A methionine sits beside a proline in a loop of CsiR, an HTH-type transcriptional repressor from Staphylococcaceae. Together with charged and aromatic residues on nearby helices, that loop formed the target site for a 76-residue minibinder. Every structure here, and every gain or loss in binding, was estimated by computation rather than measured.

The target sequence: MIDKSTNSLYHQMRDDILNGVFKEQEKLTEAKLASQYNVSRTPIREVIRQLEFEYLIKDNYINIPDKEQIRNLFEMRKLIEAHSIKKAILLFQKSDIDEMKELIKIAREDNFEKTMIANQQFHEKIVSATKNPYLTSTYDQLNTVIYLFRKMVVEKERPMLLDEHEEIVKAIEDRDEILAVQLLMEHLDKDLEFGLYYLG

The starting binder: GAARRRLRRALDDALIDIMKRFTETEGEEDGELIREARALVRASRRAAPRSARARNVLRLAEPLLRAIEARWRRSQ

Co-folded model of the target and the binder:
Amino acid sequence: MIDKSTNSLYHQMRDDILNGVFKEQEKLTEAKLASQYNVSRTPIREVIRQLEFEYLIKDNYINIPDKEQIRNLFEMRKLIEAHSIKKAILLFQKSDIDEMKELIKIAREDNFEKTMIANQQFHEKIVSATKNPYLTSTYDQLNTVIYLFRKMVVEKERPMLLDEHEEIVKAIEDRDEILAVQLLMEHLDKDLEFGLYYLG
Amino acid sequence: GAARRRLRRALDDALIDIMKRFTETEGEEDGELIREARALVRASRRAAPRSARARNVLRLAEPLLRAIEARWRRSQ
């Protein structure tokens, strides 16, 4: 087959990680993965290196963050999102606001995986206000690790999460920077504590 | 209305606060956390017939109470 570019393999392996194809205690060796994806070891080695850089693999295993790592990820998340929402206050148009409202609508559907993705996209939309590819690239890496953690460990939706998203959107719509920052920081703190509880 | 929304928010805030303190301590506050978790369960149960969010809080608060009680018992 001729379409086994390293980029194609990377996306396939990343999706398999996020969809739970690999178990937490499964060692991800070059030989095993090369056989599984029917490619040589060279592209596998390259993809593993990229996934390690993105914090999805550590020491040949799926990287499931511990409590300290989750706290560190949320510290970065809070810094980036606090900055980003101030940009959103200045830059978002009605179409941006409508997009955020649509994500909340999708998240209210009775489908946990759709809800998780829509909630992730809500925060990604806020970060997109920065129009800074270094910042959005860094955020996407951190947020992917948090998504994996939520999917494999937490598996629960916090009851008032979407109500909080609605309040944040209203604050952005009203151009109320102080309130928007406050609501977003409180929202992230609650999500952190909820996640830490399920880590045990 | 507004009163019901404030109640649901208060229930969620209490849930998160109890979870946080349970996570941050090694059992030092479990007696107090039990009392607070029981109060949360009672309040959530009272609100549950008319509020899906209160039912969701109740579903999470009951296992939390049992977890605190179990840790407290092991420390006695």

The binder met the target with its first and third helices. Each round made one mutation in the best design so far.

Round 1 changed aspartate 12 to serine in the binder's first helix. The aspartate formed a salt bridge with target Arg158, touched Met160 and lay near the negative Glu164. The mutation was predicted to be strongly deleterious. No reliable bound arrangement emerged, so perhaps this version of the binder depended on the salt bridge.

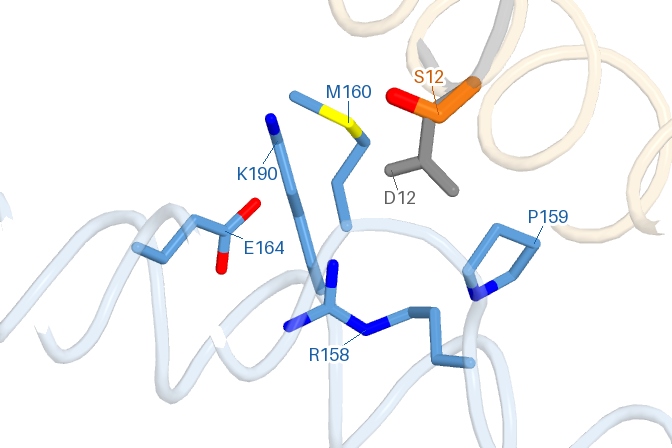
Aspartate 12 to serine, overlaid on the earlier pose, with the old side chain gray, the new one orange and target residues including Arg158, Met160 and Glu164 blue. In every panel, a dashed line is a polar contact in that particular model; the text follows the consensus of the predictions, so the two can differ.

Round 2 turned leucine 60 to methionine in the third helix, where the leucine rested against target Lys156, Pro159 and Phe194. This variant was predicted to bind far worse and could not be placed with confidence. Both residues are hydrophobic, so leucine's branched shape may have mattered.

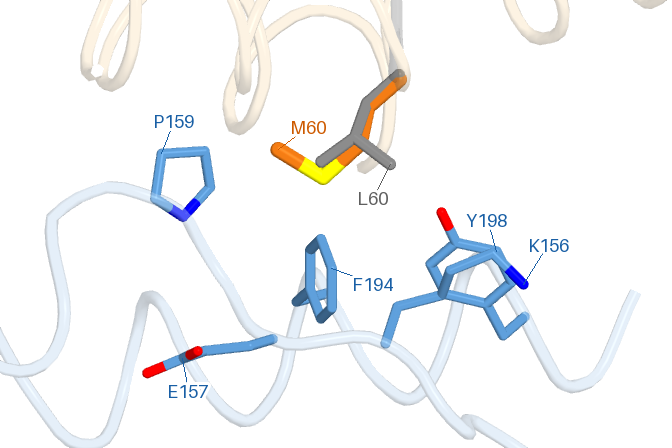
Leucine 60 to methionine, overlaid near target Lys156, Pro159 and Phe194.

One turn along, binder Leu64 leaned on target Tyr197. Round 3 changed leucine 64 to phenylalanine, which was predicted to be deleterious. The new ring still touched Tyr197, leaving the loss unexplained by the contacts.

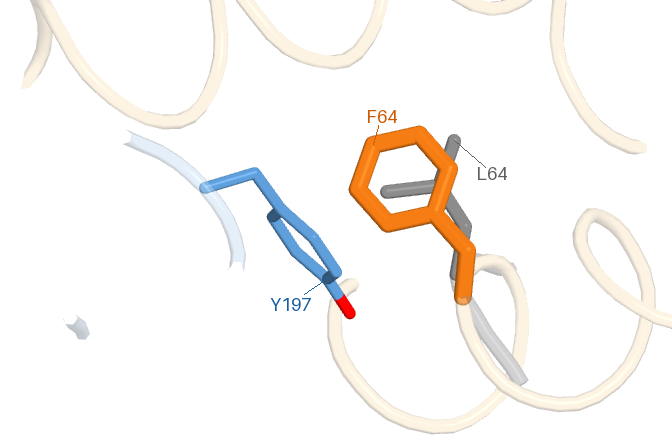
Leucine 64 to phenylalanine beside target Tyr197.

Binder Ala67 only grazed that same tyrosine. In round 4, alanine 67 to arginine was predicted to bind much worse. The binder's position became uncertain, possibly because a long, charged side chain was hard to accommodate beside the ring.

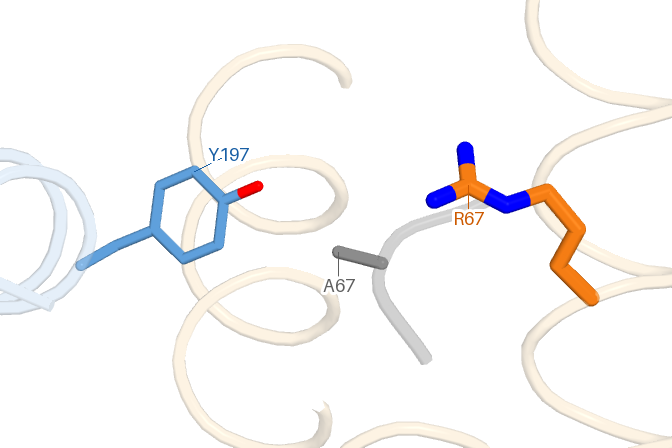
Alanine 67 to arginine, superimposed beside target Tyr197.

Round 5 reversed a charge in the first helix, taking arginine 8 to glutamate. The arginine had lain against target Met160. The mutation was predicted to be beneficial and was carried forward. Glu8 kept that contact, while binder Arg5 gained a salt bridge to target Asp163 and binder Ile16 lost touch with target Glu193. Easing repulsion in this arginine-rich stretch may have helped Arg5 settle against the target.

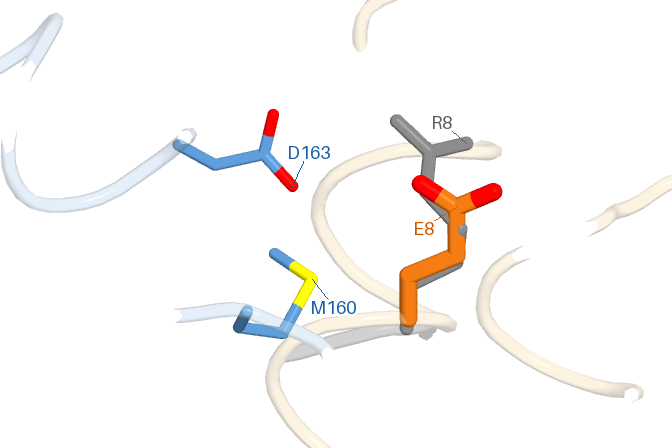
Arginine 8 to glutamate near target Met160 and Asp163.

Round 6 made the same reversal in the third helix, arginine 53 to glutamate. The arginine paired with target Asp163 and touched Met160, but also sat near the positive Arg108. Predicted binding was far worse, with no dependable model of the complex. The pairing with Asp163 probably outweighed any repulsion from Arg108.

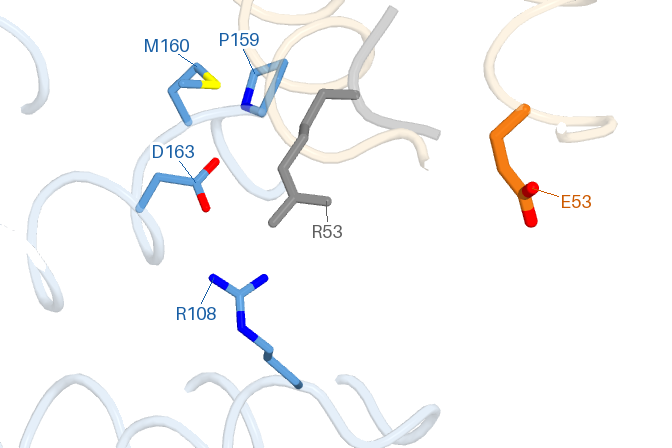
Arginine 53 to glutamate, overlaid among target Arg108, Met160 and Asp163.

Round 7 repeated aspartate 12 to serine, now with Glu8 in the binder. The aspartate still bridged to target Arg158, touched Met160 and neighboured Glu164. This variant was predicted to bind better and became the best design so far. Ser12 hydrogen-bonded to the backbone of target Pro159 and nestled against both Pro159 and Met160, plausibly fitting the loop more closely while removing the repulsion from Glu164. Only position 8 differed from round 1, so the predicted effect of the serine depended on its neighbour one turn away.

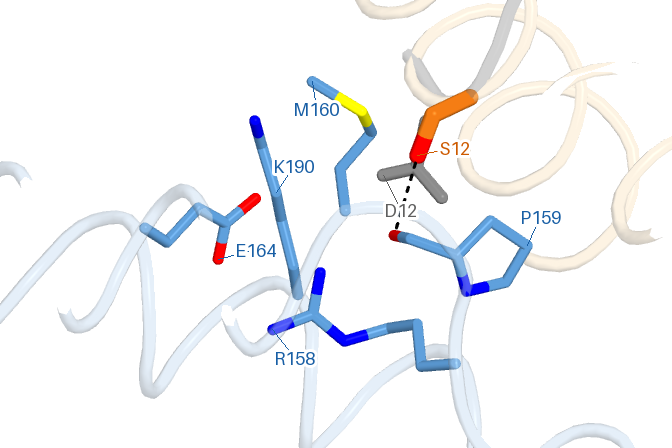
Aspartate 12 to serine beside target Arg158, Pro159, Met160 and Glu164.

In round 8, lysine 20 to aspartate replaced a first-helix residue that rested on target Glu193. It was predicted to be highly deleterious, and no convincing pose was found. A likely cause was the added negative charge near Glu193, which already had binder Glu24 close by.

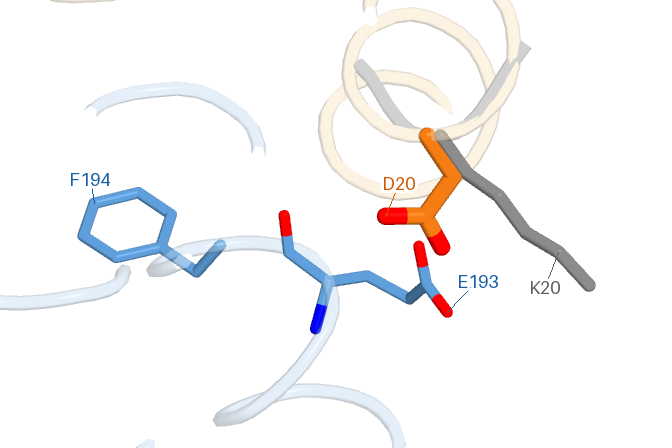
Lysine 20 to aspartate, superimposed near target Glu193 and Phe194.

Round 9 shortened leucine 64 to alanine at the binder's contact with target Tyr197. The result was predicted to bind far worse, with its placement unresolved. Alanine was probably too short to reach the ring. Since phenylalanine had also lost ground, a medium-sized aliphatic residue seemed the best fit.

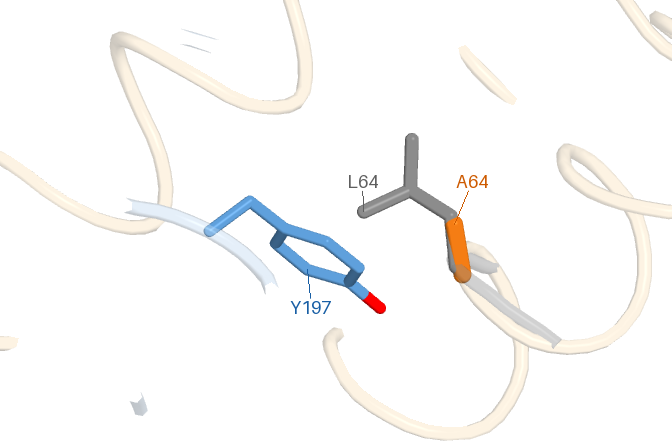
Leucine 64 to alanine, overlaid beside target Tyr197.

Round 10 changed methionine 19 to arginine in the first helix, where the methionine lay against target Phe194, Tyr197 and Tyr198. The predicted effect was strongly deleterious. The complex could not be modelled reliably, perhaps because this aromatic patch offered little compensation for burying a charge.

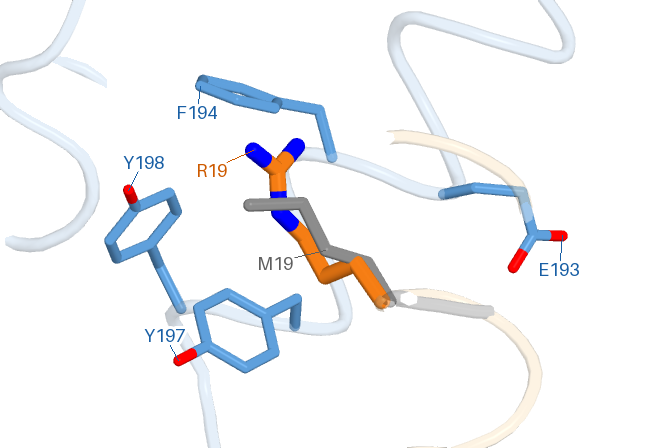
Methionine 19 to arginine, overlaid against target Phe194, Tyr197 and Tyr198.

Binder Ser12 touched target Pro159 and Met160 and hydrogen-bonded to the proline's backbone. Round 11 changed serine 12 to isoleucine, and the variant was predicted to bind much worse. Its contacts were uncertain, but isoleucine has no hydroxyl for that bond, and its branched bulk may have crowded the loop.

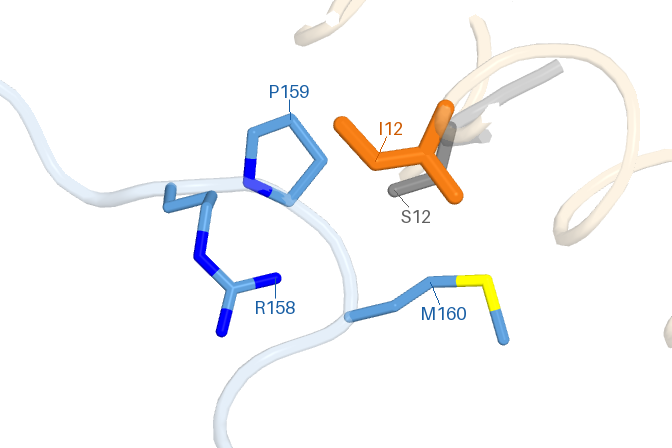
Serine 12 to isoleucine beside target Arg158, Pro159 and Met160.

Round 12 took glutamate 8 to tryptophan, at another binder contact with target Met160. This was predicted to be deleterious. Tryptophan still touched the methionine, but binder Arg53 lost its close packing with target Met160 and Asp163, and binder Asn56 parted from target Pro159. The large ring may have nudged the third helix away from the loop.

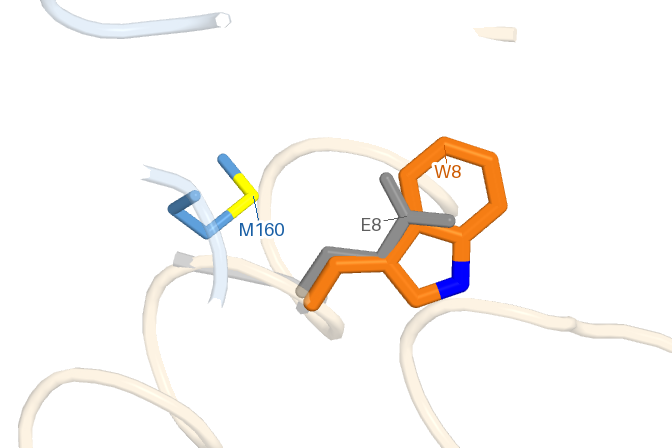
Glutamate 8 to tryptophan next to target Met160.

Round 13 swapped arginine 53 to lysine. The binder's arginine lay against target Met160 and Asp163, forming a salt bridge with the latter, and remained near Arg108. Predicted binding fell sharply, and no trustworthy pose remained. Positive charge alone was apparently insufficient, which suggested a need for arginine's reach or its flat, hydrogen-bonding guanidinium group.

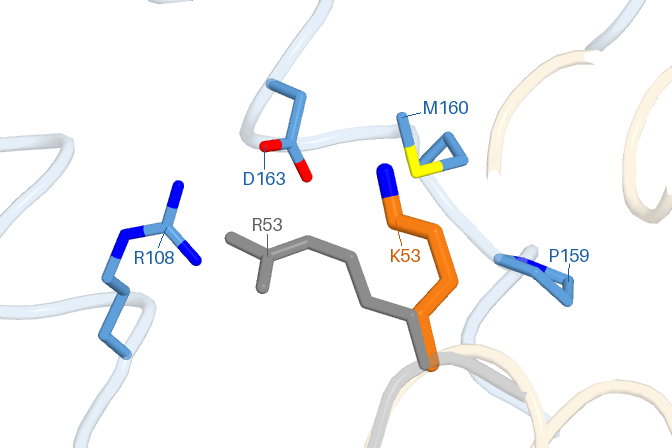
Arginine 53 to lysine, superimposed among target Arg108, Met160 and Asp163.

Round 14 changed arginine 5 to tyrosine, replacing the binder's other salt bridge to target Asp163. The mutation was predicted to be beneficial, and it joined Glu8 and Ser12 in the best design so far. Tyr5 lay against target Met160 and Asp163 and hydrogen-bonded to Glu167. Meanwhile, binder Ser12 stopped packing against target Pro159 but kept its hydrogen bond, and binder Arg9 came near the like-charged target Lys190. A broad ring with a polar tip probably suited this mixed surface well enough to offset those costs.

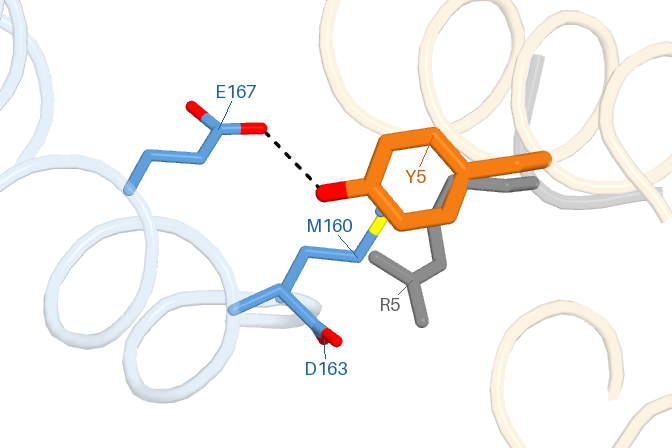
Arginine 5 to tyrosine near target Met160, Asp163 and Glu167.

Round 15 retried methionine 19 to arginine in this new background, with the methionine still against target Phe194, Tyr197 and Tyr198. Once again the variant was predicted to bind far worse and had no clear placement. The patch's apparent preference for a nonpolar partner had survived the change at binder position 5.

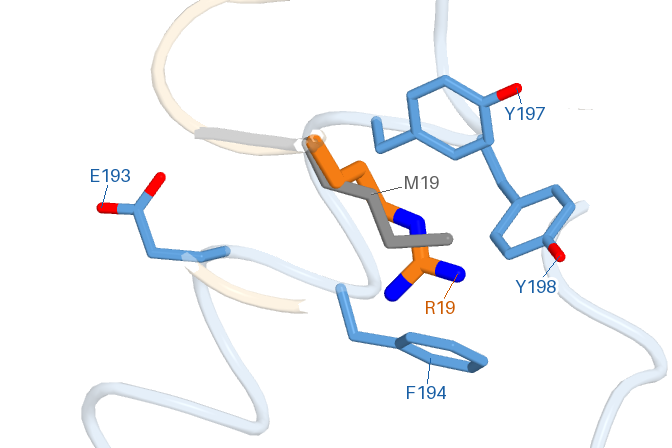
Methionine 19 to arginine, superimposed near target Glu193, Phe194, Tyr197 and Tyr198.

Round 16 changed serine 12 to asparagine. The binder's serine touched target Met160 and bonded to the Pro159 backbone. The prediction was strongly deleterious. Asparagine touched both residues but made no such hydrogen bond, while binder Arg9 lost contact with target Met160 and binder Met19 with target Tyr198. Even a polar replacement seemed unable to match serine's small size and well-placed hydroxyl.

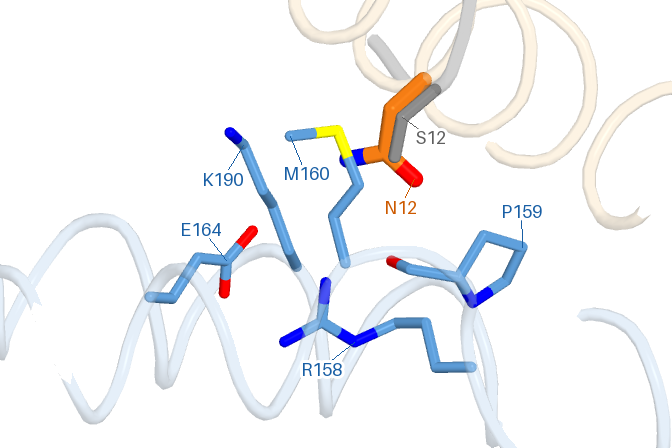
Serine 12 to asparagine beside target Arg158, Pro159 and Met160.

Next door, binder Asp13 formed a salt bridge with target Lys190. Round 17, aspartate 13 to leucine, was predicted to bind much worse and left the bound geometry in doubt. Removing the acid probably left Lys190 without a partner, close to the binder's positive Arg9.

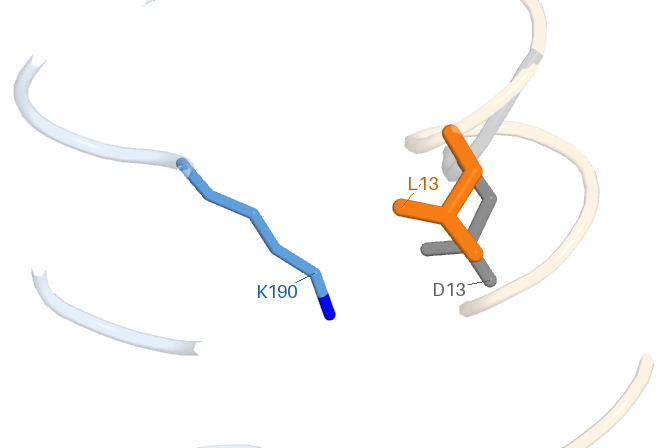
Aspartate 13 to leucine, overlaid beside target Lys190.

Round 18 turned leucine 60 to lysine, where the binder's leucine contacted target Pro159 and Phe194. The mutation was predicted to be severely deleterious, with no reliable pose. Taken with the earlier methionine, this suggested that the spot preferred a branched hydrophobic side chain to a long, flexible one, charged or not.

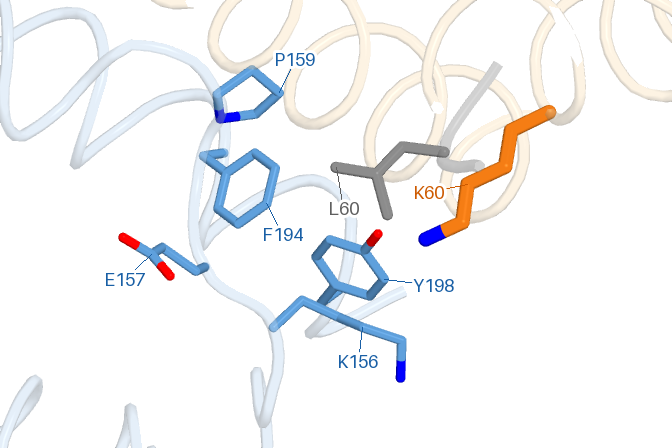
Leucine 60 to lysine, superimposed near target Lys156, Pro159 and Phe194.

The best design overall came from round 14 and combined arginine 5 to tyrosine, arginine 8 to glutamate and aspartate 12 to serine. It was predicted to bind far better than the start, and its interface was modelled with confidence.

Its sequence: GAARYRLERALSDALIDIMKRFTETEGEEDGELIREARALVRASRRAAPRSARARNVLRLAEPLLRAIEARWRRSQ

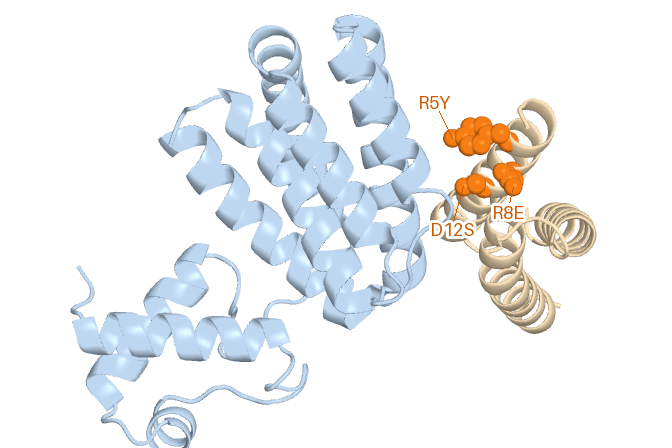
The final complex, with the target pale blue, the binder pale orange and the mutated side chains Tyr5, Glu8 and Ser12 as orange spheres.

Around the target's Pro159 and Met160, the predictions favored a binder with tyrosine at 5 to cover the methionine and reach Glu167, glutamate at 8, and a small serine at 12 to bond with the loop backbone. The serine helped only once Glu8 was present. Along the target's aromatic patch of Phe194, Tyr197 and Tyr198, they favored well-fitted hydrophobic residues: methionine at 19 and leucines at 60 and 64. Binder Ile16 and Phe22 also touched this patch but were never varied.

Among the charged contacts, the predictions favored binder Asp13 opposite target Lys190, binder Lys20 beside target Glu193, and specifically arginine at 53 for target Asp163. They argued against removing or reversing those charges, placing larger residues at 12 or tryptophan at 8, reshaping either leucine, and bringing positive side chains against the aromatic patch from positions 19, 60 or 67.